Scientist: A phenylalanine sits on a loop amid the helices of this site, on a target listed as a bacterial serine/threonine protein kinase.

The target sequence is: MNPHVDKCPGCGILLPQSIAEPPSRYLASGACWQLINELEYYTLSLADPYFIHQLVVDTYGAQHTGPQTRPITTAFALIGLQLAIEKGYTGRQVQQAHMALALQQKNWPRLTMPDQTGTLTVSHGLLAGAGEPRHGRIHEWAESVWQRWAPWHNWTRDCVNRYQL

The starting design, an 85-residue minibinder, is: MSKIEKVAKEIEKEFRKFLKRVVENADLYLEGDDELKKVLRDFVKKVKSGEVFDDEEKAKKFVEKVRKEAVAIMHEIRERWLEKQ

The predicted pose of the binder on its target:
Amino acid sequence: MNPHVDKCPGCGILLPQSIAEPPSRYLASGACWQLINELEYYTLSLADPYFIHQLVVDTYGAQHTGPQTRPITTAFALIGLQLAIEKGYTGRQVQQAHMALALQQKNWPRLTMPDQTGTLTVSHGLLAGAGEPRHGRIHEWAESVWQRWAPWHNWTRDCVNRYQL
Amino acid sequence: MSKIEKVAKEIEKEFRKFLKRVVENADLYLEGDDELKKVLRDFVKKVKSGEVFDDEEKAKKFVEKVRKEAVAIMHEIRERWLEKQ
């Protein structure tokens, strides 16, 4: 048995080979991109007052940072993760913080993504049943990605403080 | 109302909620940006012109197509917003 399996270059998830086109701005396989689109459909469908969709977007962006990723995308993903995980911001508060931040700073350094080996992936959330179980899994995924970015934790916290987010 | 008509009406109801949330989620990115407003407006106009809710199978196919397009549009809006910063 030889299933044609590809490894996502960002998060390392192993998925059946797919003809789906990879995203242009993220270090991801086409198959992985299809999985995040399914998770985003779920989160966009929610009447969630906490807007967990924003956490999904930032987690995926931070975990799929590559050469074609705009520096601002990665920086905003990390800042969003810090706000959500360490300061308890809702997705709406993160979104508002991103908008305010964009007015204050236009130039961001290119951050190199730490190795994602052993980090949870988008499938962690998708394999759980809808509702609270899935939302709990999404938070676990976000936490694991944030922990991988430990070398940049202090930089991120300094940004949040400097720009009064 | 038949079982088929009742299911199609339920599909339409959930679709309207989904479309509303997509629009609401874009709002913060659209402030003062006529190009992004046009992208979302054109998407909504295309969706409304192709609506099919009088047949269950056609409604399901239509909704599935729009779901995929909505996720893609949200990515496009966010990417264009990031490009302009």
């Amino acid at each position: 048995m030889n299933p044609h399996v590809d490894k996502c270059p960002g998060c390392g998830i192993l998925l059946p080979q797919s003809i789906a086109e990879p995203p242009s701005r993220y270090l991801a396989s086409g198959a992985c991109w299809q999985l995040i689109n399914e998770l985003e459909y779920y989160t966009l469908s929610l009447a969630d007052p906490y807007f967990i969709h924003q956490l999904v977007v930032d987690t995926y962006g931070a975990q799929h940072t590559g050469p074609q990723t705009r520096p601002i995308t990665t920086a905003f993903a990390l800042i969003g993760l810090q706000l959500a995980i360490e300061k308890g911001y809702t997705g709406r508060q993160v979104q508002q913080a991103h908008m305010a931040l964009a007015l204050q700073q236009k130039n961001w350094p290119r951050l190199t993504m730490p190795d994602q080996t052993g980090t949870l992936t988008v499938s962690h959330g998708l394999l759980a049943g809808a509702g609270e179980p899935r939302h709990g899994r999404i938070h676990e995924w976000a936490e694991s990605v944030w922990q991988r970015w430990a070398p940049w934790h202090n930089w991120t916290r300094d940004c949040v403080n400097r720009y009064q987010l | 109302m038949s079982k088929i008509e009742k299911v199609a009406k339920e599909i339409e109801k959930e679709f309207r909620k989904f479309l509303k949330r997509v629009v609401e989620n874009a709002d913060l990115y659209l402030e003062g940006d006529d190009e992004l407003k046009k992208v979302l407006r054109d998407f909504v106009k295309k969706v409304k012109s192709g609506e099919v809710f009088d047949d269950e199978e056609k409604a399901k196919k239509f909704v599935e197509k729009v779901r995929k397009e909505a996720v893609a549009i949200m990515h496009e809006i966010r990417e264009r917003w990031l490009e302009k910063q």

Colleague: That phenylalanine is the target's F51. All structures and binding outcomes here are computed predictions, with nothing measured at the bench.

Scientist: The binder's Y29, on helix 1, rests against the target's M99. What does Y29A do?

Colleague: By the model, that mutant is far less likely to bind. Alanine only grazes the target's Q95 and M99, which suggests the ring supplies useful cover for the greasy methionine.

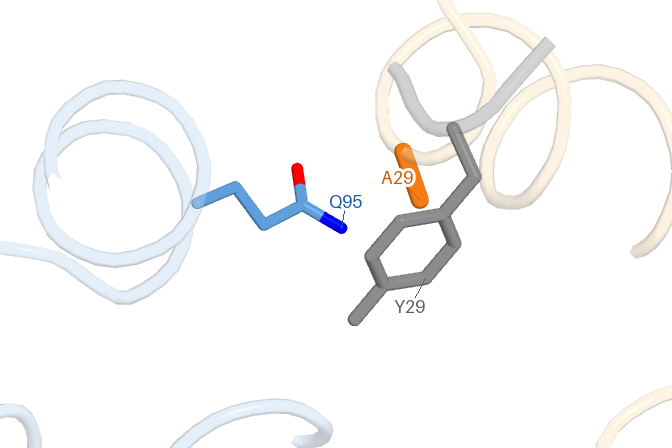
Y29A near target Q95, with the old binder laid onto the new pose; close-ups show old side chains gray, new ones orange and target residues blue. Only one of the repeated predictions is pictured each time, with dashes for its possible hydrogen bonds; the text follows the consensus of the predictions, so the two can differ.

Scientist: What about R21A with V71A? The binder's R21 hydrogen-bonds to the target backbone at S45 and L46, while V71, on helix 3, lies against the target's N37, E40 and Y41.

Colleague: The pair is predicted to be less likely to bind. A21 merely brushes the target's L44, and A71 keeps only N37. Both swaps remove contact, so either could be responsible.

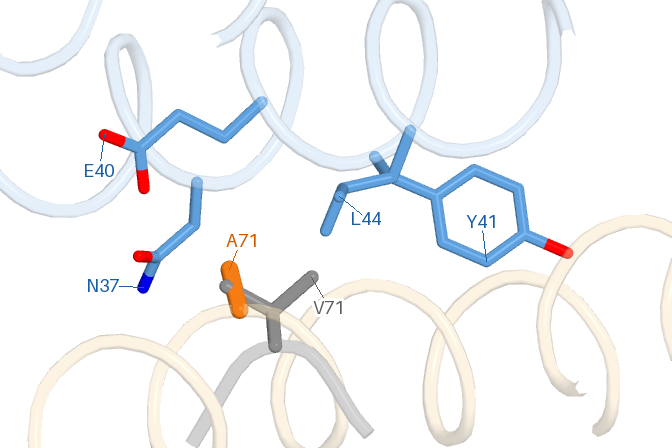
V71A beside target N37, E40, Y41 and L44.

Scientist: The binder's F18 sits on the target's L44 and S45. And with F18W?

Colleague: Binding becomes less likely, by the model. Tryptophan hydrogen-bonds to S45 and touches the target's Y41, but leaves L44. The smaller ring probably fits that leucine better.

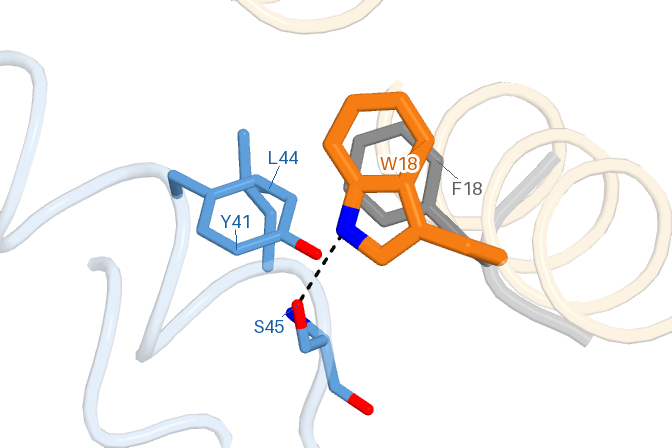
F18W with target Y41, L44 and S45.

Scientist: On helix 3, R78 touches the target's V57 and forms a salt bridge with its D58. How does R78Y fare?

Colleague: The model rates it less likely to bind. Tyrosine keeps the V57 contact but has no positive charge for D58, a plausible cost. The starting design remains the best so far.

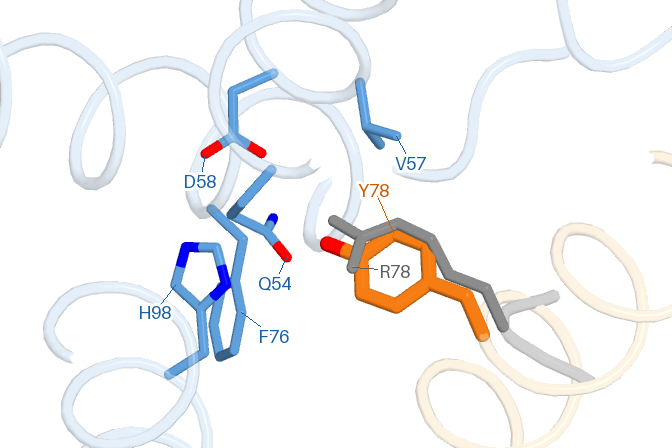
R78Y among target Q54, V57, D58, F76 and H98.

Scientist: Take K60E with H75N. The binder's K60 has no lasting target contact, and H75 touches the target's W33 and hydrogen-bonds to its N37 and E40.

Colleague: This mutant is more likely to bind, by the model, and becomes the best design so far. N75 keeps only the bond to E40, and E60 stays off the target. The contacts don't explain the gain, and neither swap can claim it alone.

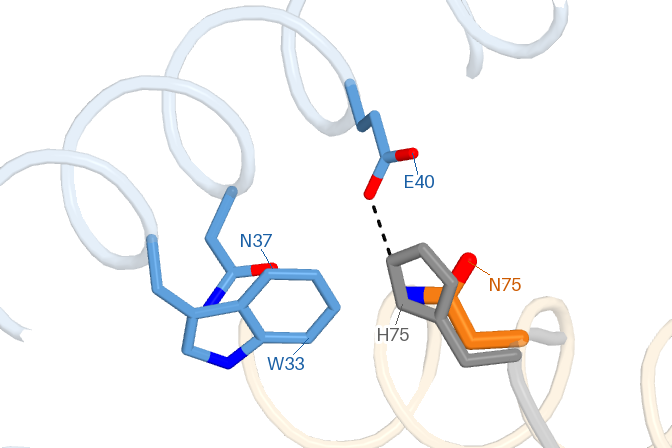
H75N facing target W33, N37 and E40.

Scientist: The binder's A26, on helix 1, makes no regular contact. What happens with A26F?

Colleague: The prediction is that it is far less likely to bind. The ring does reach the target's L44 and F51, while the binder's E79 loses its hydrogen bond to the target's Y26. Perhaps the added bulk disturbs the fit in these surroundings.

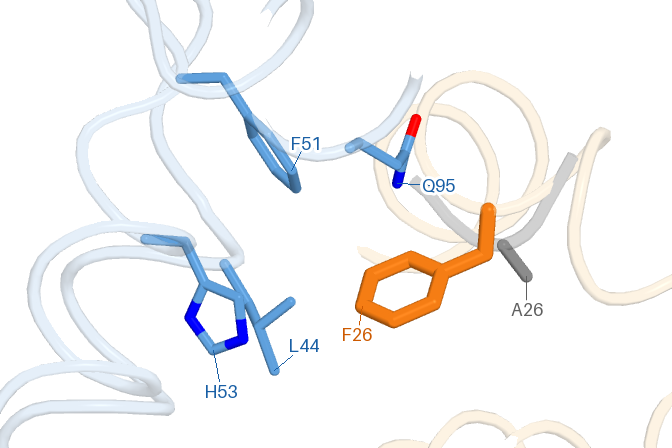
A26F near target L44, F51, H53 and Q95.

Scientist: And R21T with K68Q? The binder's R21 lies along the target's L46 and A47, bonding to the L46 backbone, while K68 has no steady partner.

Colleague: Less likely to bind than the best design so far, by the model. T21 bonds to the target's L44 backbone and touches L44 and F51, and Q68 finds no partner. Losing arginine's reach along the loop may matter, though the swaps aren't separated.

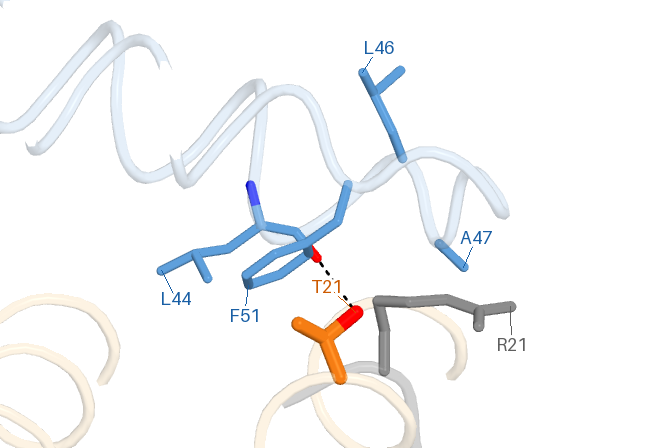
R21T with target L44, L46, A47 and F51.

Scientist: Suppose R21T and A26F come together, with L36V and E64K. Of the old binder residues, only R21 holds the target, at L46 and A47.

Colleague: The model finds this one more likely to bind, making it the best design so far, with all four swaps carried forward. T21 and F26 both nestle against the target's L44 and F51, and the binder's K17 now reaches the target's S45 and A47. The short threonine may leave room for the ring, which would explain why each fares badly without the other. V36 and K64 have no steady target contact, but they could contribute too.

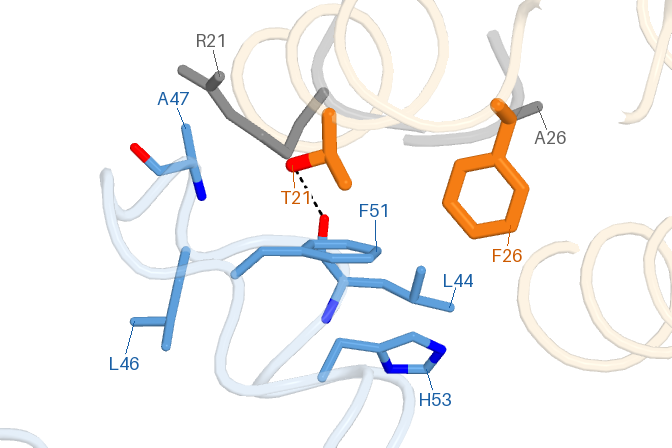
R21T and A26F with target L44, L46, A47, F51 and H53.

Scientist: The binder's I11, on helix 1, just skims the target's Y41. What does I11F give?

Colleague: A mutant more likely to bind, by the model, so F11 joins the best design so far. It also just skims Y41, leaving the gain unexplained by contacts. Better packing within the binder is one guess.

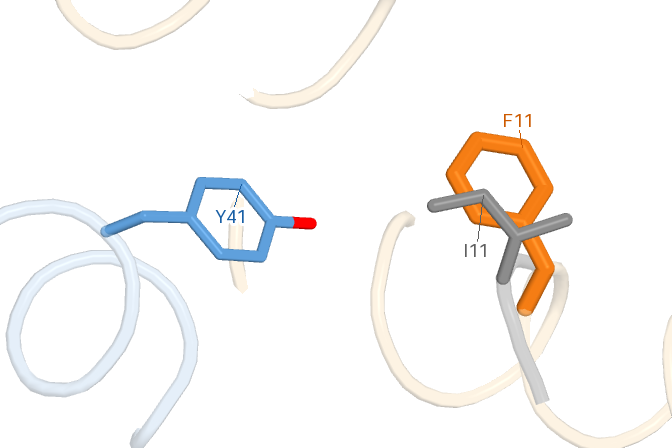
I11F near target Y41.

Scientist: How about K17E with T21K? The binder's K17 lies across the target's S45, L46 and A47, and T21 sits on its L44 and F51.

Colleague: Predicted binding is far less likely. E17 lets go of the target, and K21 moves onto S45, L46 and A47, abandoning L44 and F51. That fits a preference for a short residue at 21 when F26 is present, but the loss of K17 could matter as much.

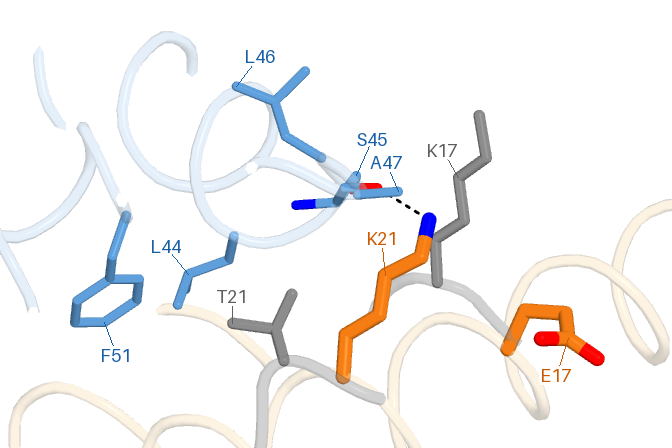
T21K and K17E beside target L44, S45, L46, A47 and F51.

Scientist: Consider K17Y, F18E, E24D and Q85H together. The binder's K17 covers that same stretch, F18 touches the target's L44, E24 grazes its R92, and Q85 meets its I72 and A102.

Colleague: By the model, the combination is far less likely to bind. Its placement is too uncertain to read new contacts. A charged glutamate against the greasy L44 is a reasonable suspect, but no swap is isolated.

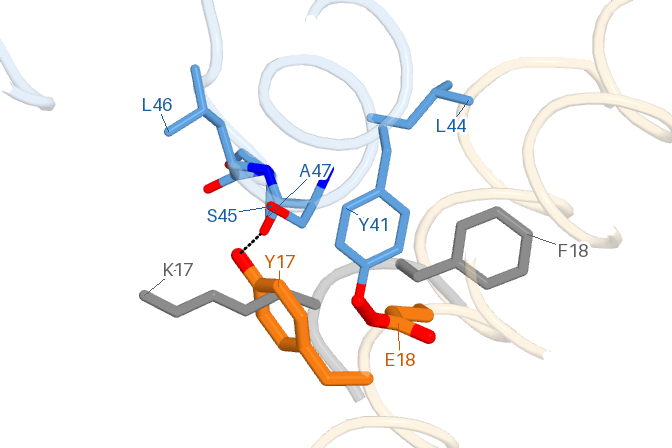
K17Y and F18E with target Y41, L44, S45, L46 and A47.

Scientist: The binder's N25 touches the target's F51, and its backbone hydrogen-bonds to the target's Q95. What of N25D?

Colleague: The modelled chance of binding is about the same, and the swap isn't kept. Aspartate preserves both interactions, probably because its shape is so like asparagine's.

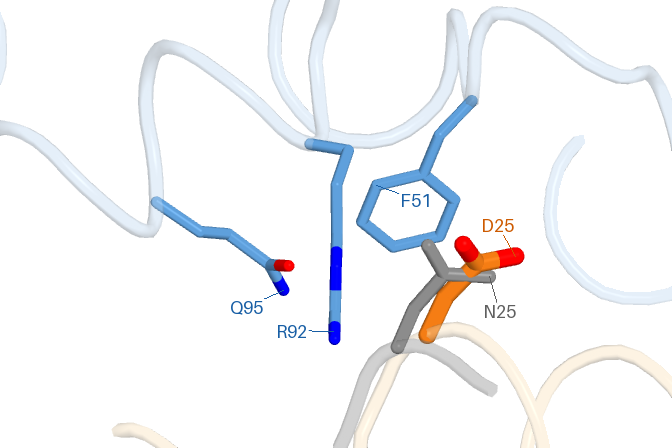
N25D among target F51, R92 and Q95.

Scientist: And N25L, starting from that same asparagine against F51 and Q95?

Colleague: That mutant is far less likely to bind, by the model. Leucine still touches F51, but the Q95 bond goes, and the binder's T21 and F26 both lose F51. A bulkier, nonpolar side chain seems to unsettle the whole cluster.

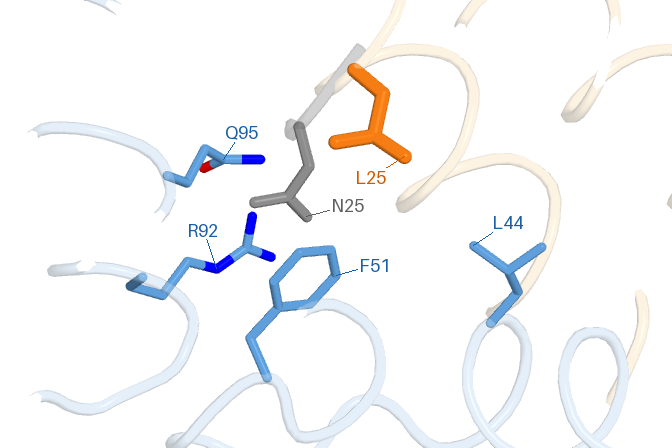
N25L near target L44, F51, R92 and Q95, with the old binder laid onto the new pose.

Scientist: The binder's N75 hydrogen-bonds to the target's E40. How does N75Y do?

Colleague: It is about as likely to bind, by the model, and N75 stays. Tyrosine gives up that bond and leans on the target's P23, Y26 and W33. The ring packing may offset the loss.

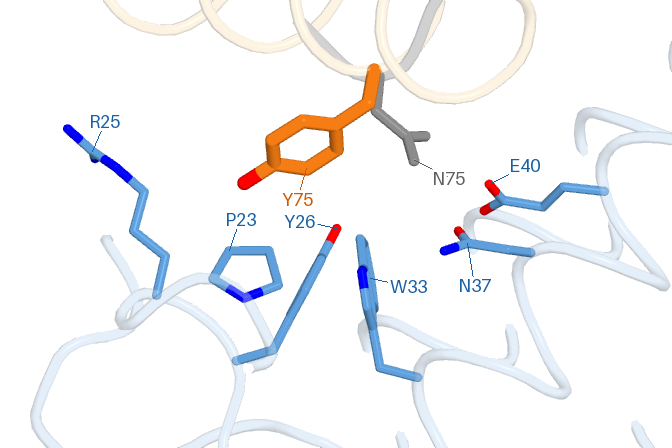
N75Y with target P23, R25, Y26, W33, N37 and E40.

Scientist: What if N75H replaces that E40 partner, along with K48N on helix 2, where the lysine has no steady target contact?

Colleague: The predicted likelihood hardly moves, so neither is kept. H75 regains the target's W33 and N37 alongside E40, and N48 stays clear. Position 75 looks tolerant, another reason not to credit H75N alone for the earlier gain.

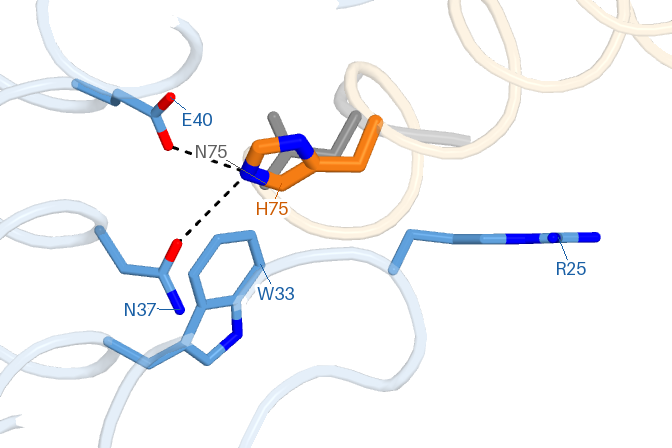
N75H with target R25, W33, N37 and E40.

Scientist: Q85, at the binder's tail, touches the target's I72 and A102. What about Q85R?

Colleague: The model sees no real difference, and Q85 stays. Arginine touches the same residues, so its charge apparently adds little.

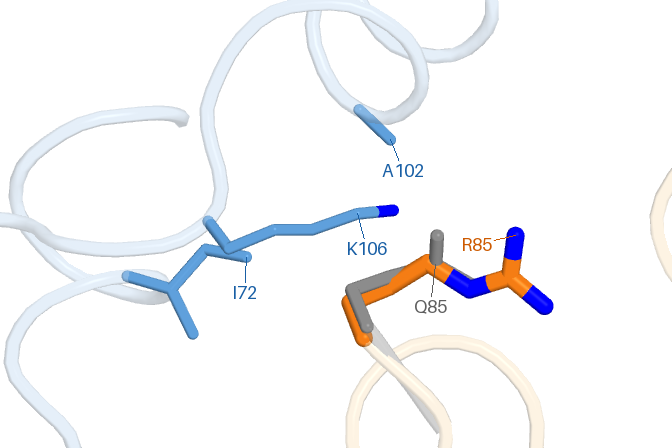
Q85R near target I72, A102 and K106.

Scientist: Which design is best overall?

Colleague: The one carrying I11F, R21T, A26F, L36V, K60E, E64K and H75N. By the model, it is far more likely to bind than the start, and its interface is predicted with confidence.

Its sequence is: MSKIEKVAKEFEKEFRKFLKTVVENFDLYLEGDDEVKKVLRDFVKKVKSGEVFDDEEKAEKFVKKVRKEAVAIMNEIRERWLEKQ

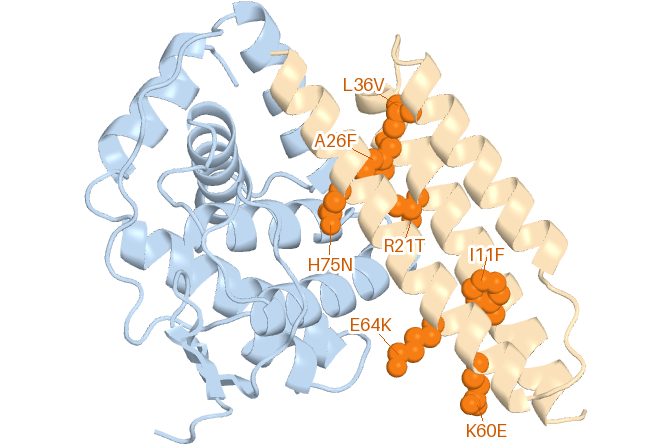
The final complex, with the target pale blue, the binder pale orange and side chains that differ from the start as orange spheres.

Scientist: So what does this target want from a binder?

Colleague: The predictions favor covering the target's L44 and F51 from helix 1, using phenylalanine at 18, a small polar residue at 25, and threonine at 21 paired with phenylalanine at 26. They favor tyrosine at 29 against the target's M99, and phenylalanine at 11 for unclear reasons. Lysine at 17 along the target's S45 to A47 and valine at 71 against its Y41 seem worth keeping, though neither is changed alone.

On helix 3, arginine at 78 is preferred to tyrosine near the target's V57 and D58. The binder's W81 covers the target's F76, M99 and A102, but is never varied. Positions 75 and 85 tolerate the alternatives tried. The predictions argue against alanine at 29, tryptophan at 18, leucine at 25, and introducing either T21 or F26 without the other.